Engineer: The target is a glutaredoxin domain-containing protein from Salpingoecidae: MGQYLSAGSSDNTTNNMSANAIVQSAITNNDLMVFSKSYCPFCTQAKRELSQAGLEYNVIELDQGAVSYDGQEAEGSDVQGIIKSQYKHRTVPAVFVKGKLLGGCDDTVAAIRNGKLKEMLA
The starting binder is an antibody Fv: VH: EVQLVESGGGLVQPGGSLRLSCAASGFPIYGALIHWVRQAPGKGLEWVASISDLPGLKSYADSVKGRFTISADTSKNTAYLQMNSLRAEDTAVYYCARLAFNSDGESEDDDDEDDYWGQGTLVTVSS VL: DIQMTQSPSSLSASVGDRVTITCRASQSIDDDLAWYQQKPGKAPKLLIYSADRLQSGVPSRFSGSRSGTDFTLTISSLQPEDFATYYCQQSDSLPFTFGQGTKVEIK

The predicted pose of the binder on its target:
Amino acid sequence: MGQYLSAGSSDNTTNNMSANAIVQSAITNNDLMVFSKSYCPFCTQAKRELSQAGLEYNVIELDQGAVSYDGQEAEGSDVQGIIKSQYKHRTVPAVFVKGKLLGGCDDTVAAIRNGKLKEMLA
Amino acid sequence: EVQLVESGGGLVQPGGSLRLSCAASGFPIYGALIHWVRQAPGKGLEWVASISDLPGLKSYADSVKGRFTISADTSKNTAYLQMNSLRAEDTAVYYCARLAFNSDGESEDDDDEDDYWGQGTLVTVSS
Amino acid sequence: DIQMTQSPSSLSASVGDRVTITCRASQSIDDDLAWYQQKPGKAPKLLIYSADRLQSGVPSRFSGSRSGTDFTLTISSLQPEDFATYYCQQSDSLPFTFGQGTKVEIK
Repeated sequence: MGQYLSAGSSDNTTNNMSANAIVQSAITNNDLMVFSKSYCPFCTQAKRELSQAGLEYNVIELDQGAVSYDGQEAEGSDVQGIIKSQYKHRTVPAVFVKGKLLGGCDDTVAAIRNGKLKEMLA
Repeated sequence: EVQLVESGGGLVQPGGSLRLSCAASGFPIYGALIHWVRQAPGKGLEWVASISDLPGLKSYADSVKGRFTISADTSKNTAYLQMNSLRAEDTAVYYCARLAFNSDGESEDDDDEDDYWGQGTLVTVSS
Repeated sequence: DIQMTQSPSSLSASVGDRVTITCRASQSIDDDLAWYQQKPGKAPKLLIYSADRLQSGVPSRFSGSRSGTDFTLTISSLQPEDFATYYCQQSDSLPFTFGQGTKVEIK
């Protein structure tokens, strides 16, 4: 018996590991992955533009408490914290294409309009 | 210039109704997240309700659920708070606000965060 | 709902003092925390967003910090115009809840 988990701020190490596993699994398992907040108008716009372009995507909503994905569980805020720290993208939506950050709503709409998003998915 | 202007406050008896308006200028209310925040005399800030017409979400504090209804009219660029079955504890200055929340879209890059408040409208609920 | 517990409820200080105000979130909110200043009869004014980022036009004597779910607003050298009430507010998820407020009074 070597290590003990502790509450509060020292739980961040365990939460960061699970949150990181969620991010990596989600962006790896889905060609098009959207991290979103359910109340965010730009998140809704990005999702609608993807749907109107006939693209399939998956969504993780970061504002609904704990996220369960691929056998891992973490707070949505901790999942977004990983995206902020590792991908330097602080806002929602955060859109990933084949494991790489595309960007937010503006980046997504631009990539749809100029055909780049479909090229990235090919 | 972004501006929010509240109106519709006044004196009302308990059990009465009022409708508050929040007229927005300088940005479209469609595609924005708009909040009502109130402050009772000598007290702190209390969130009351939020609306986003995109995605059509409305949210309410437990203290007002079933009595207050938030809405928006994009053709008038105005949000509303319909307040029914008013109680003395609803007495407050009511602010309309567009609060910062780390959103990225077609919004401008020149602001650090969107944070805009009206000057408030007083609602007094008294016999 | 995410509860924001702010302390102290009030404090008295002199011009030039270092002032610290703390806020604790009831759950993880990452850095989605804002600090507001409110003067009597006025709407709140944003000082700090994302826990430690200074809004444009806010003096550099204001700073914010985070340790887990504990957040601190610091005024390094209090000025006469800083006597006000301060609120923290989380923007992680709806409702965007506020702390109870801290009134900073002149000693």
How does it sit?

Analyst: All structures and outcomes here are computed predictions, not measurements. HC and LC mark the binder's heavy and light chains, each numbered sequentially; other residues are the target's. Tyr39 lies against HC Leu33, Leu57 and Phe101 and LC Leu94 and Phe96. The third HC loop pairs backbone to backbone with Val92, while LC Asp30, Asp31 and Asp32 form salt bridges across Lys37, Lys84 and Arg90.

Engineer: HC Pro55 rests on target Thr44, and HC Leu57 on Tyr39. Do Pro55Ala and Leu57Val together weaken or strengthen the grip?

Analyst: They strengthen the predicted grip, and this variant becomes the incumbent. Both new residues touch Tyr39. Smaller side chains may fit better around its ring, though neither mutation is isolated.

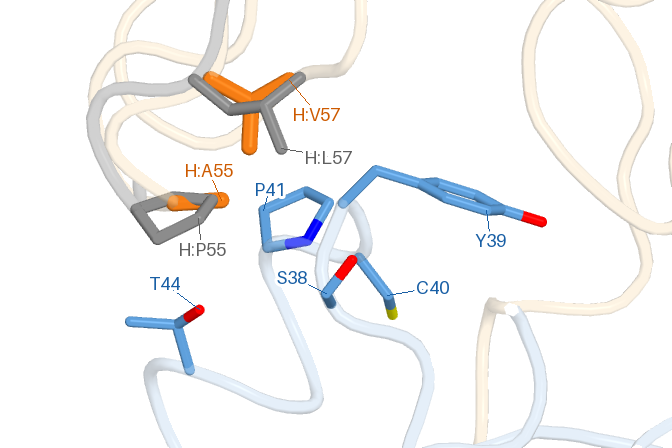
HC Pro55Ala and Leu57Val near Tyr39 and Thr44, with old side chains gray, new ones orange and target residues blue. The close-ups each come from a single predicted structure, whose polar contacts are dashed; some don't hold up in repeat predictions, and the text doesn't count them.

Engineer: HC Ala32 grazes Pro41, HC Ala55 touches Tyr39, and LC Ser91's backbone hydrogen-bonds to Tyr39. True or false: HC Ala32Met and Ala55Gly with LC Ser91Tyr would outperform the incumbent.

Analyst: False, it is predicted to underperform badly. HC Gly55 only brushes Thr44, HC Phe101 leaves Tyr39 and Cys40, and HC Asn102 loses its Val92 pairing. The central contacts seem disturbed, but any of the mutations could be responsible.

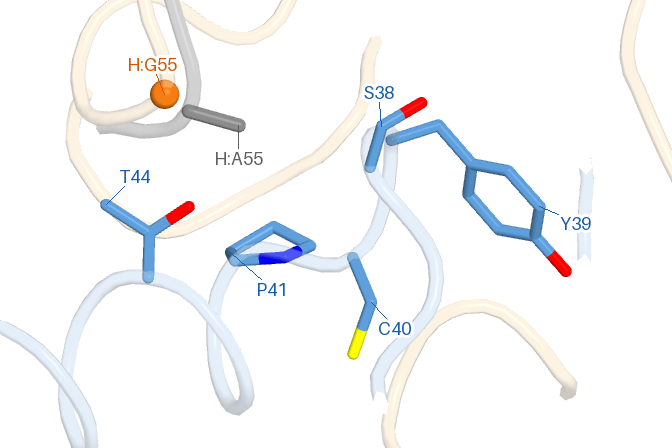
HC Ala55Gly near target Tyr39 and Thr44.

Engineer: LC Asp30 touches Ser77 and forms a salt bridge with Lys84. In what direction, if any, would Asp30Gln move binding?

Analyst: Predicted binding stays put, so the incumbent remains. Glutamine touches Gly81 and hydrogen-bonds to Asp78 and the Ser77 backbone, perhaps offsetting the lost bridge.

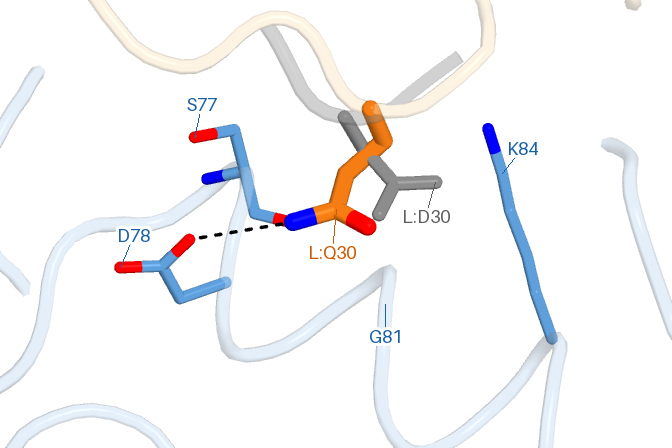
LC Asp30Gln with target Ser77, Asp78, Gly81 and Lys84.

Engineer: HC Gly105's backbone bonds to Thr91, LC Ser28 hydrogen-bonds to Ser77 and Asp78, and LC Leu94 touches Tyr39. Suppose HC Gly105Asp, LC Ser28Asn and LC Leu94Phe were introduced. What would happen?

Analyst: Predicted binding weakens sharply, and the binder cannot be placed reliably. With no trustworthy contacts to read, the cause stays open.

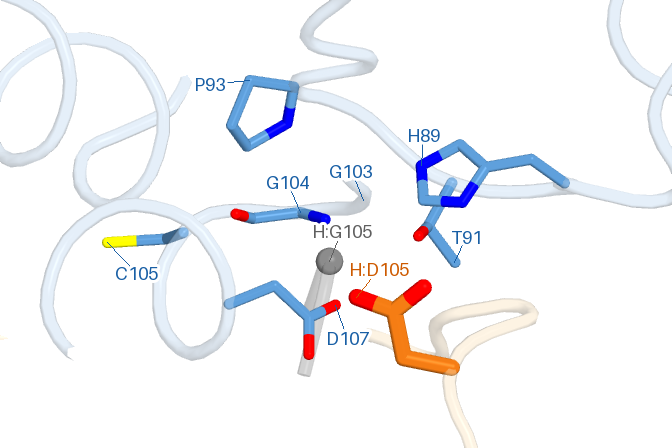
HC Gly105Asp, laid onto the earlier design's pose, near target Thr91 and Asp107.

Engineer: Does LC Ser28Asn alone, at that contact with Ser77 and Asp78, weaken or strengthen the grip?

Analyst: It weakens the predicted grip. Asparagine keeps the Asp78 bond and its backbone bond to Ser77, but the side-chain bond to Ser77 goes. Serine's short hydroxyl probably fits better.

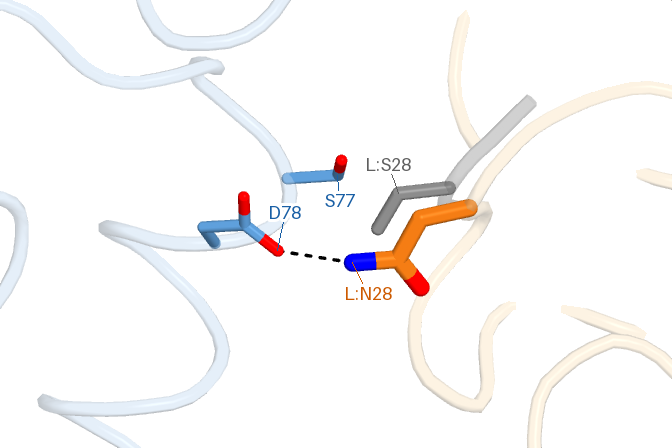
LC Ser28Asn beside target Ser77 and Asp78.

Engineer: HC Leu33 lies against Tyr39, while framework LC Tyr49 has no lasting target contact. True or false: HC Leu33Ile with LC Tyr49Ser would beat the incumbent.

Analyst: False, it is expected to fall short. HC Ile33 adds Pro41, but backbone bonds from HC Asn102 to Val92 and LC Ser91 to Tyr39 disappear. LC Ser49 stays clear of the target, so any effect from it is presumably indirect.

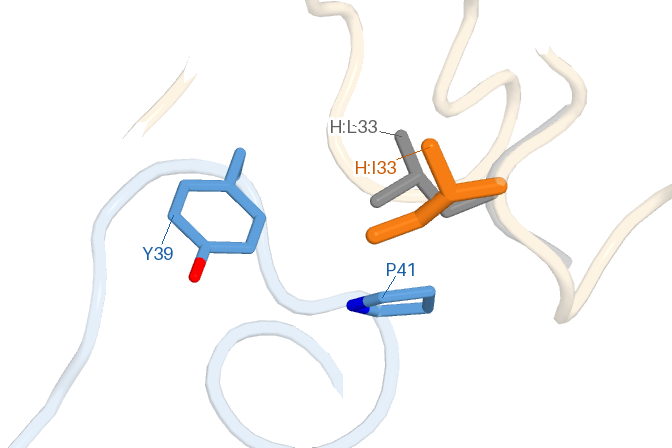
HC Leu33Ile beside target Tyr39 and Pro41.

Engineer: HC Ser107 makes no persistent contact. Which way, if any, would Ser107Thr move binding?

Analyst: Neither way in the prediction. Threonine just skims target Asp107, probably too lightly to matter.

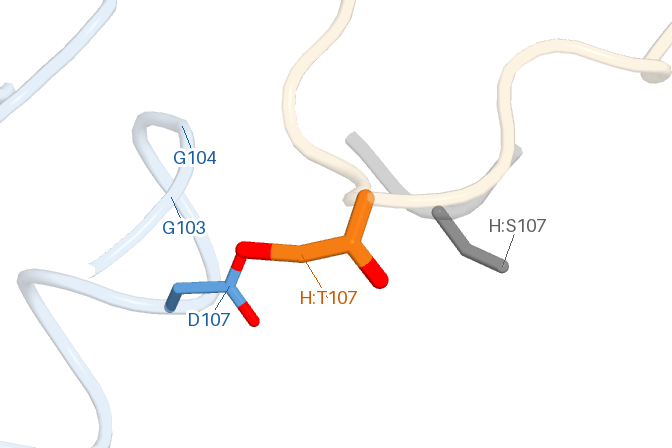
HC Ser107Thr near target Gly104 and Asp107.

Engineer: HC Ala55 touches Tyr39, and LC Arg53 lies against the like-charged Arg90. Suppose we introduce HC Ala55Pro and LC Arg53Leu?

Analyst: Binding is predicted to weaken. Proline touches Tyr39 and Thr44, while leucine hardly reaches Arg90. Removing the repulsion does not carry the pair; the restored proline or the lost packing may be the cost.

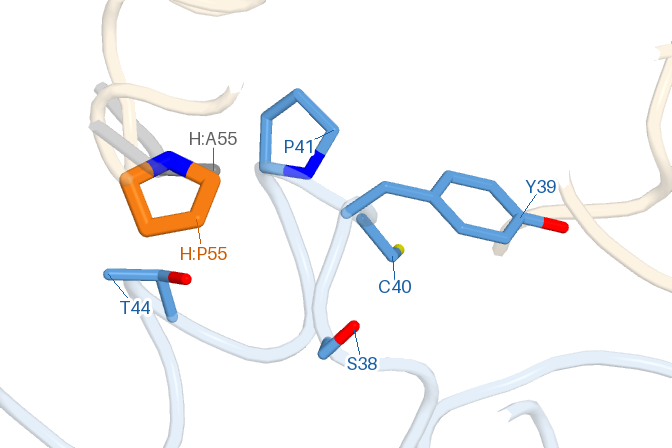
HC Ala55Pro near target Tyr39 and Thr44.

Engineer: LC Asp92 has a salt bridge with Lys37 and backbone bonds to Lys37 and Tyr39. Does Asp92Phe weaken or strengthen the grip?

Analyst: It strengthens the predicted grip, giving a new incumbent. The ring settles against Lys37, Leu62, Asp63, Gly76 and Ser77, and the backbone bond to Tyr39 survives. Covering this patch apparently outweighs a salt bridge, perhaps because LC Asp32 also pairs with Lys37.

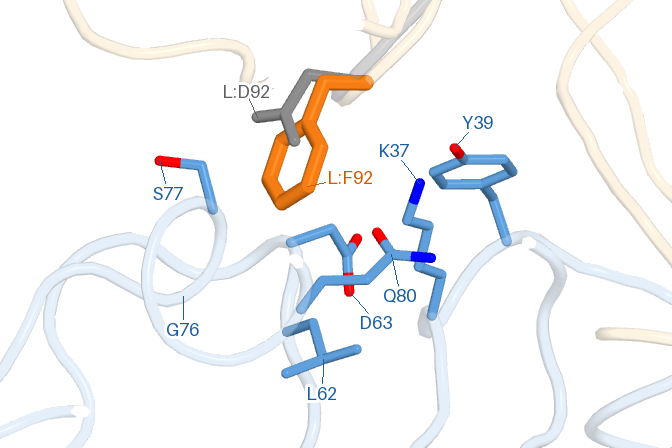
LC Asp92Phe among target Lys37, Leu62, Asp63, Gly76 and Ser77.

Engineer: HC Ser52 brushes Tyr39 and Pro41, HC Ser103 touches Phe42, and LC Asp32 bridges Lys37 and Lys84. True or false: HC Ser52Thr and Ser103Ala with LC Asp32Pro would outperform the incumbent.

Analyst: False, they tie in the prediction, and the incumbent stays. HC Thr52 sits closer and bonds to the Tyr39 backbone, HC Ala103 keeps Phe42, and LC Pro32 gives up the salt bridges. Gains and losses may cancel.

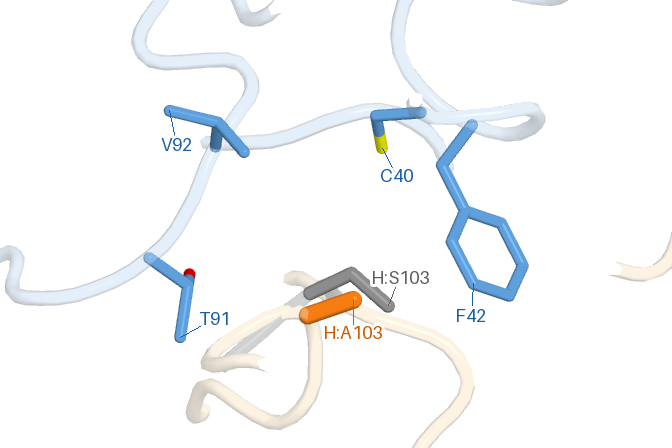
HC Ser103Ala near target Cys40 and Phe42.

Engineer: HC Gly31 grazes Pro41, HC Asn102 pairs with the Val92 backbone, and LC Ser93 touches Asp63. In what direction would HC Gly31Ile, HC Asn102Asp and LC Ser93Phe move binding?

Analyst: Upward, by prediction, and all are carried forward. HC Asp102 keeps the pairing, meets Arg90 and Thr91, and forms a salt bridge with Lys84. LC Phe93 spans Asp63 and Ser77, while HC Ile31 only skims Pro41 and Phe42. Added charge pairing and packing are both plausible causes, but the credit cannot be divided.

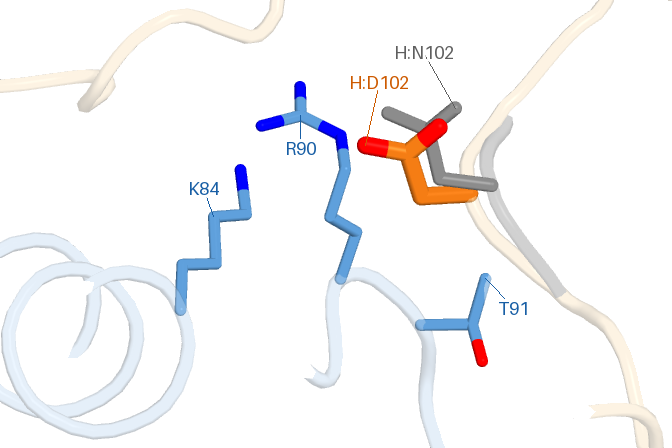
HC Asn102Asp with target Lys84, Arg90 and Thr91.

Engineer: HC Phe101 rests on Tyr39 and Cys40, LC Phe93 on Asp63 and Ser77, and LC Leu94 on Tyr39. What would happen with HC Phe101His, LC Phe93Leu and LC Leu94Glu?

Analyst: Predicted binding weakens. Histidine loses steady contact, leucine keeps only Asp63, and glutamate puts a charge against Tyr39. HC Asp102 also loses Lys84. A more polar lining probably suits Tyr39 poorly, though the mutations are not separated.

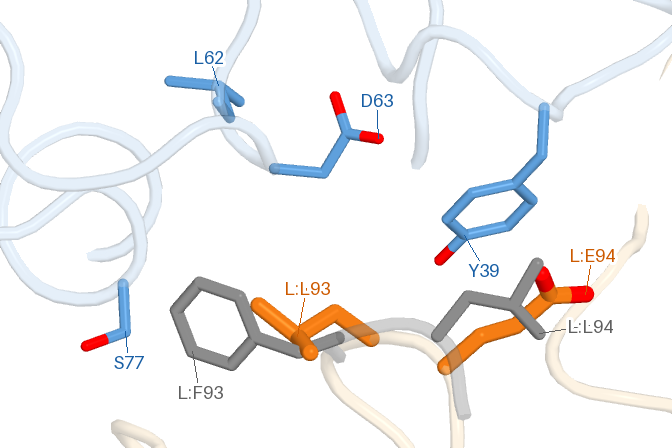
LC Phe93Leu and Leu94Glu near target Tyr39, Asp63 and Ser77.

Engineer: HC Asp104 touches Thr91 and pairs with the Val92 backbone. Does Asp104Asn weaken or strengthen the grip?

Analyst: Neither, the modelled grip is essentially unchanged. Asparagine touches Cys40 instead, and HC Asp102 loses its Lys84 bridge. The contacts do not explain the tie, though it suggests that bridge is dispensable.

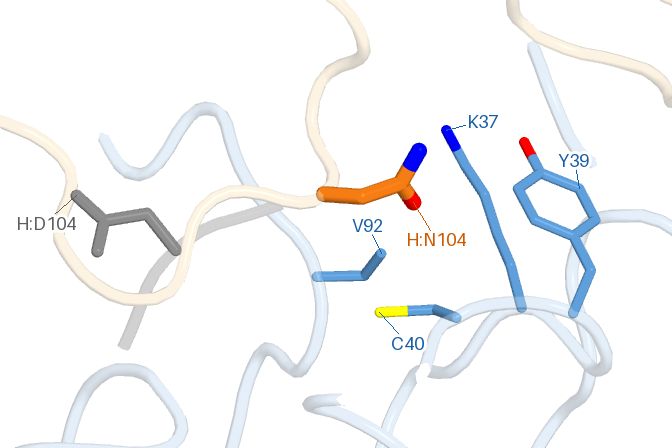
HC Asp104Asn near target Cys40 and Val92, with the old binder laid onto the new pose.

Engineer: HC Leu33 still touches Tyr39, and LC Arg53 still lies against Arg90. True or false: HC Leu33Ile with LC Arg53Asp would beat the incumbent.

Analyst: False, a tie is predicted. Isoleucine again adds Pro41, but LC Asp53 forms no lasting contact with Arg90 despite its opposite charge. This hints that LC Tyr49Ser caused the earlier drop, although the partner mutation and background differ.

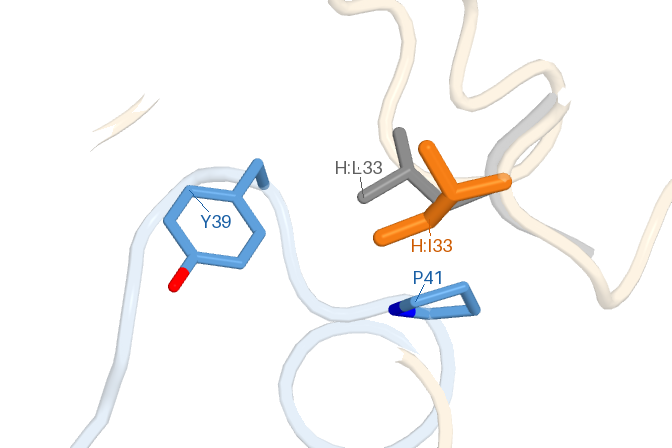
HC Leu33Ile with target Tyr39 and Pro41.

Engineer: HC Ala55 sits against Tyr39. Which way, if any, would Ala55Met move binding?

Analyst: Steeply downward in the prediction. Methionine reaches Ser38, Tyr39 and Thr44, but HC Val57 loses Tyr39, HC Phe101 loses Cys40, and HC Leu54 loses its backbone bond to Arg48. The long side chain probably displaces its neighbours.

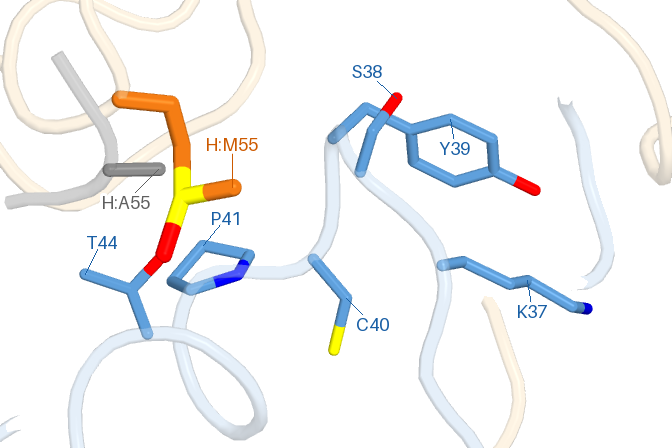
HC Ala55Met beside target Ser38, Tyr39 and Thr44.

Engineer: LC Phe93 covers Asp63 and Ser77. Suppose Phe93Tyr were introduced?

Analyst: Little change is predicted, so phenylalanine stays. Tyrosine keeps the packing and hydrogen-bonds to Glu75 and the backbones of Gly76 and Ser77, while HC Phe101 loses Cys40. The new bonds may merely replace bonds to water.

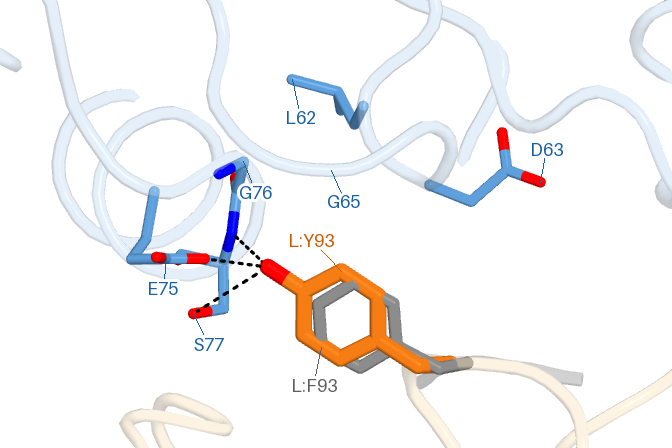
LC Phe93Tyr with target Asp63, Glu75, Gly76 and Ser77.

Engineer: Which design is best overall?

Analyst: The one carrying HC Gly31Ile, Pro55Ala, Leu57Val and Asn102Asp with LC Asp92Phe and Ser93Phe. It is predicted to bind far better than the start, with a confidently modelled interface.
Its sequences are: VH: EVQLVESGGGLVQPGGSLRLSCAASGFPIYIALIHWVRQAPGKGLEWVASISDLAGVKSYADSVKGRFTISADTSKNTAYLQMNSLRAEDTAVYYCARLAFDSDGESEDDDDEDDYWGQGTLVTVSS VL: DIQMTQSPSSLSASVGDRVTITCRASQSIDDDLAWYQQKPGKAPKLLIYSADRLQSGVPSRFSGSRSGTDFTLTISSLQPEDFATYYCQQSFFLPFTFGQGTKVEIK

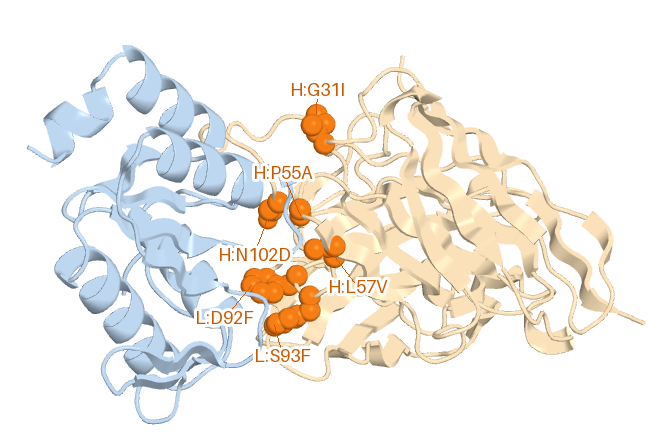
The whole final complex, target pale blue and binder pale orange, with side chains that differ from the start as orange spheres.

Engineer: What does this target want from a binder?

Analyst: The predictions favor a close, nonpolar surround for Tyr39: HC Leu33, Val57 and Phe101 and LC Leu94 and Phe96, with a small alanine at HC 55. They favor phenylalanine at LC 92, on the patch around Lys37, Leu62 and Gly76, and accept either phenylalanine or tyrosine at LC 93. Serine suits LC 28, opposite Ser77 and Asp78.

The best design also pairs its third HC loop with the Val92 backbone and sets aspartates against Lys37, Lys84 and Arg90, although individual salt bridges appear replaceable. The clearest things to avoid are methionine's bulk at HC 55 and asparagine at LC 28; making the Tyr39 lining polar is suspect too. Extra contacts alone do not ensure better predicted binding, especially when they come at the expense of those around Tyr39.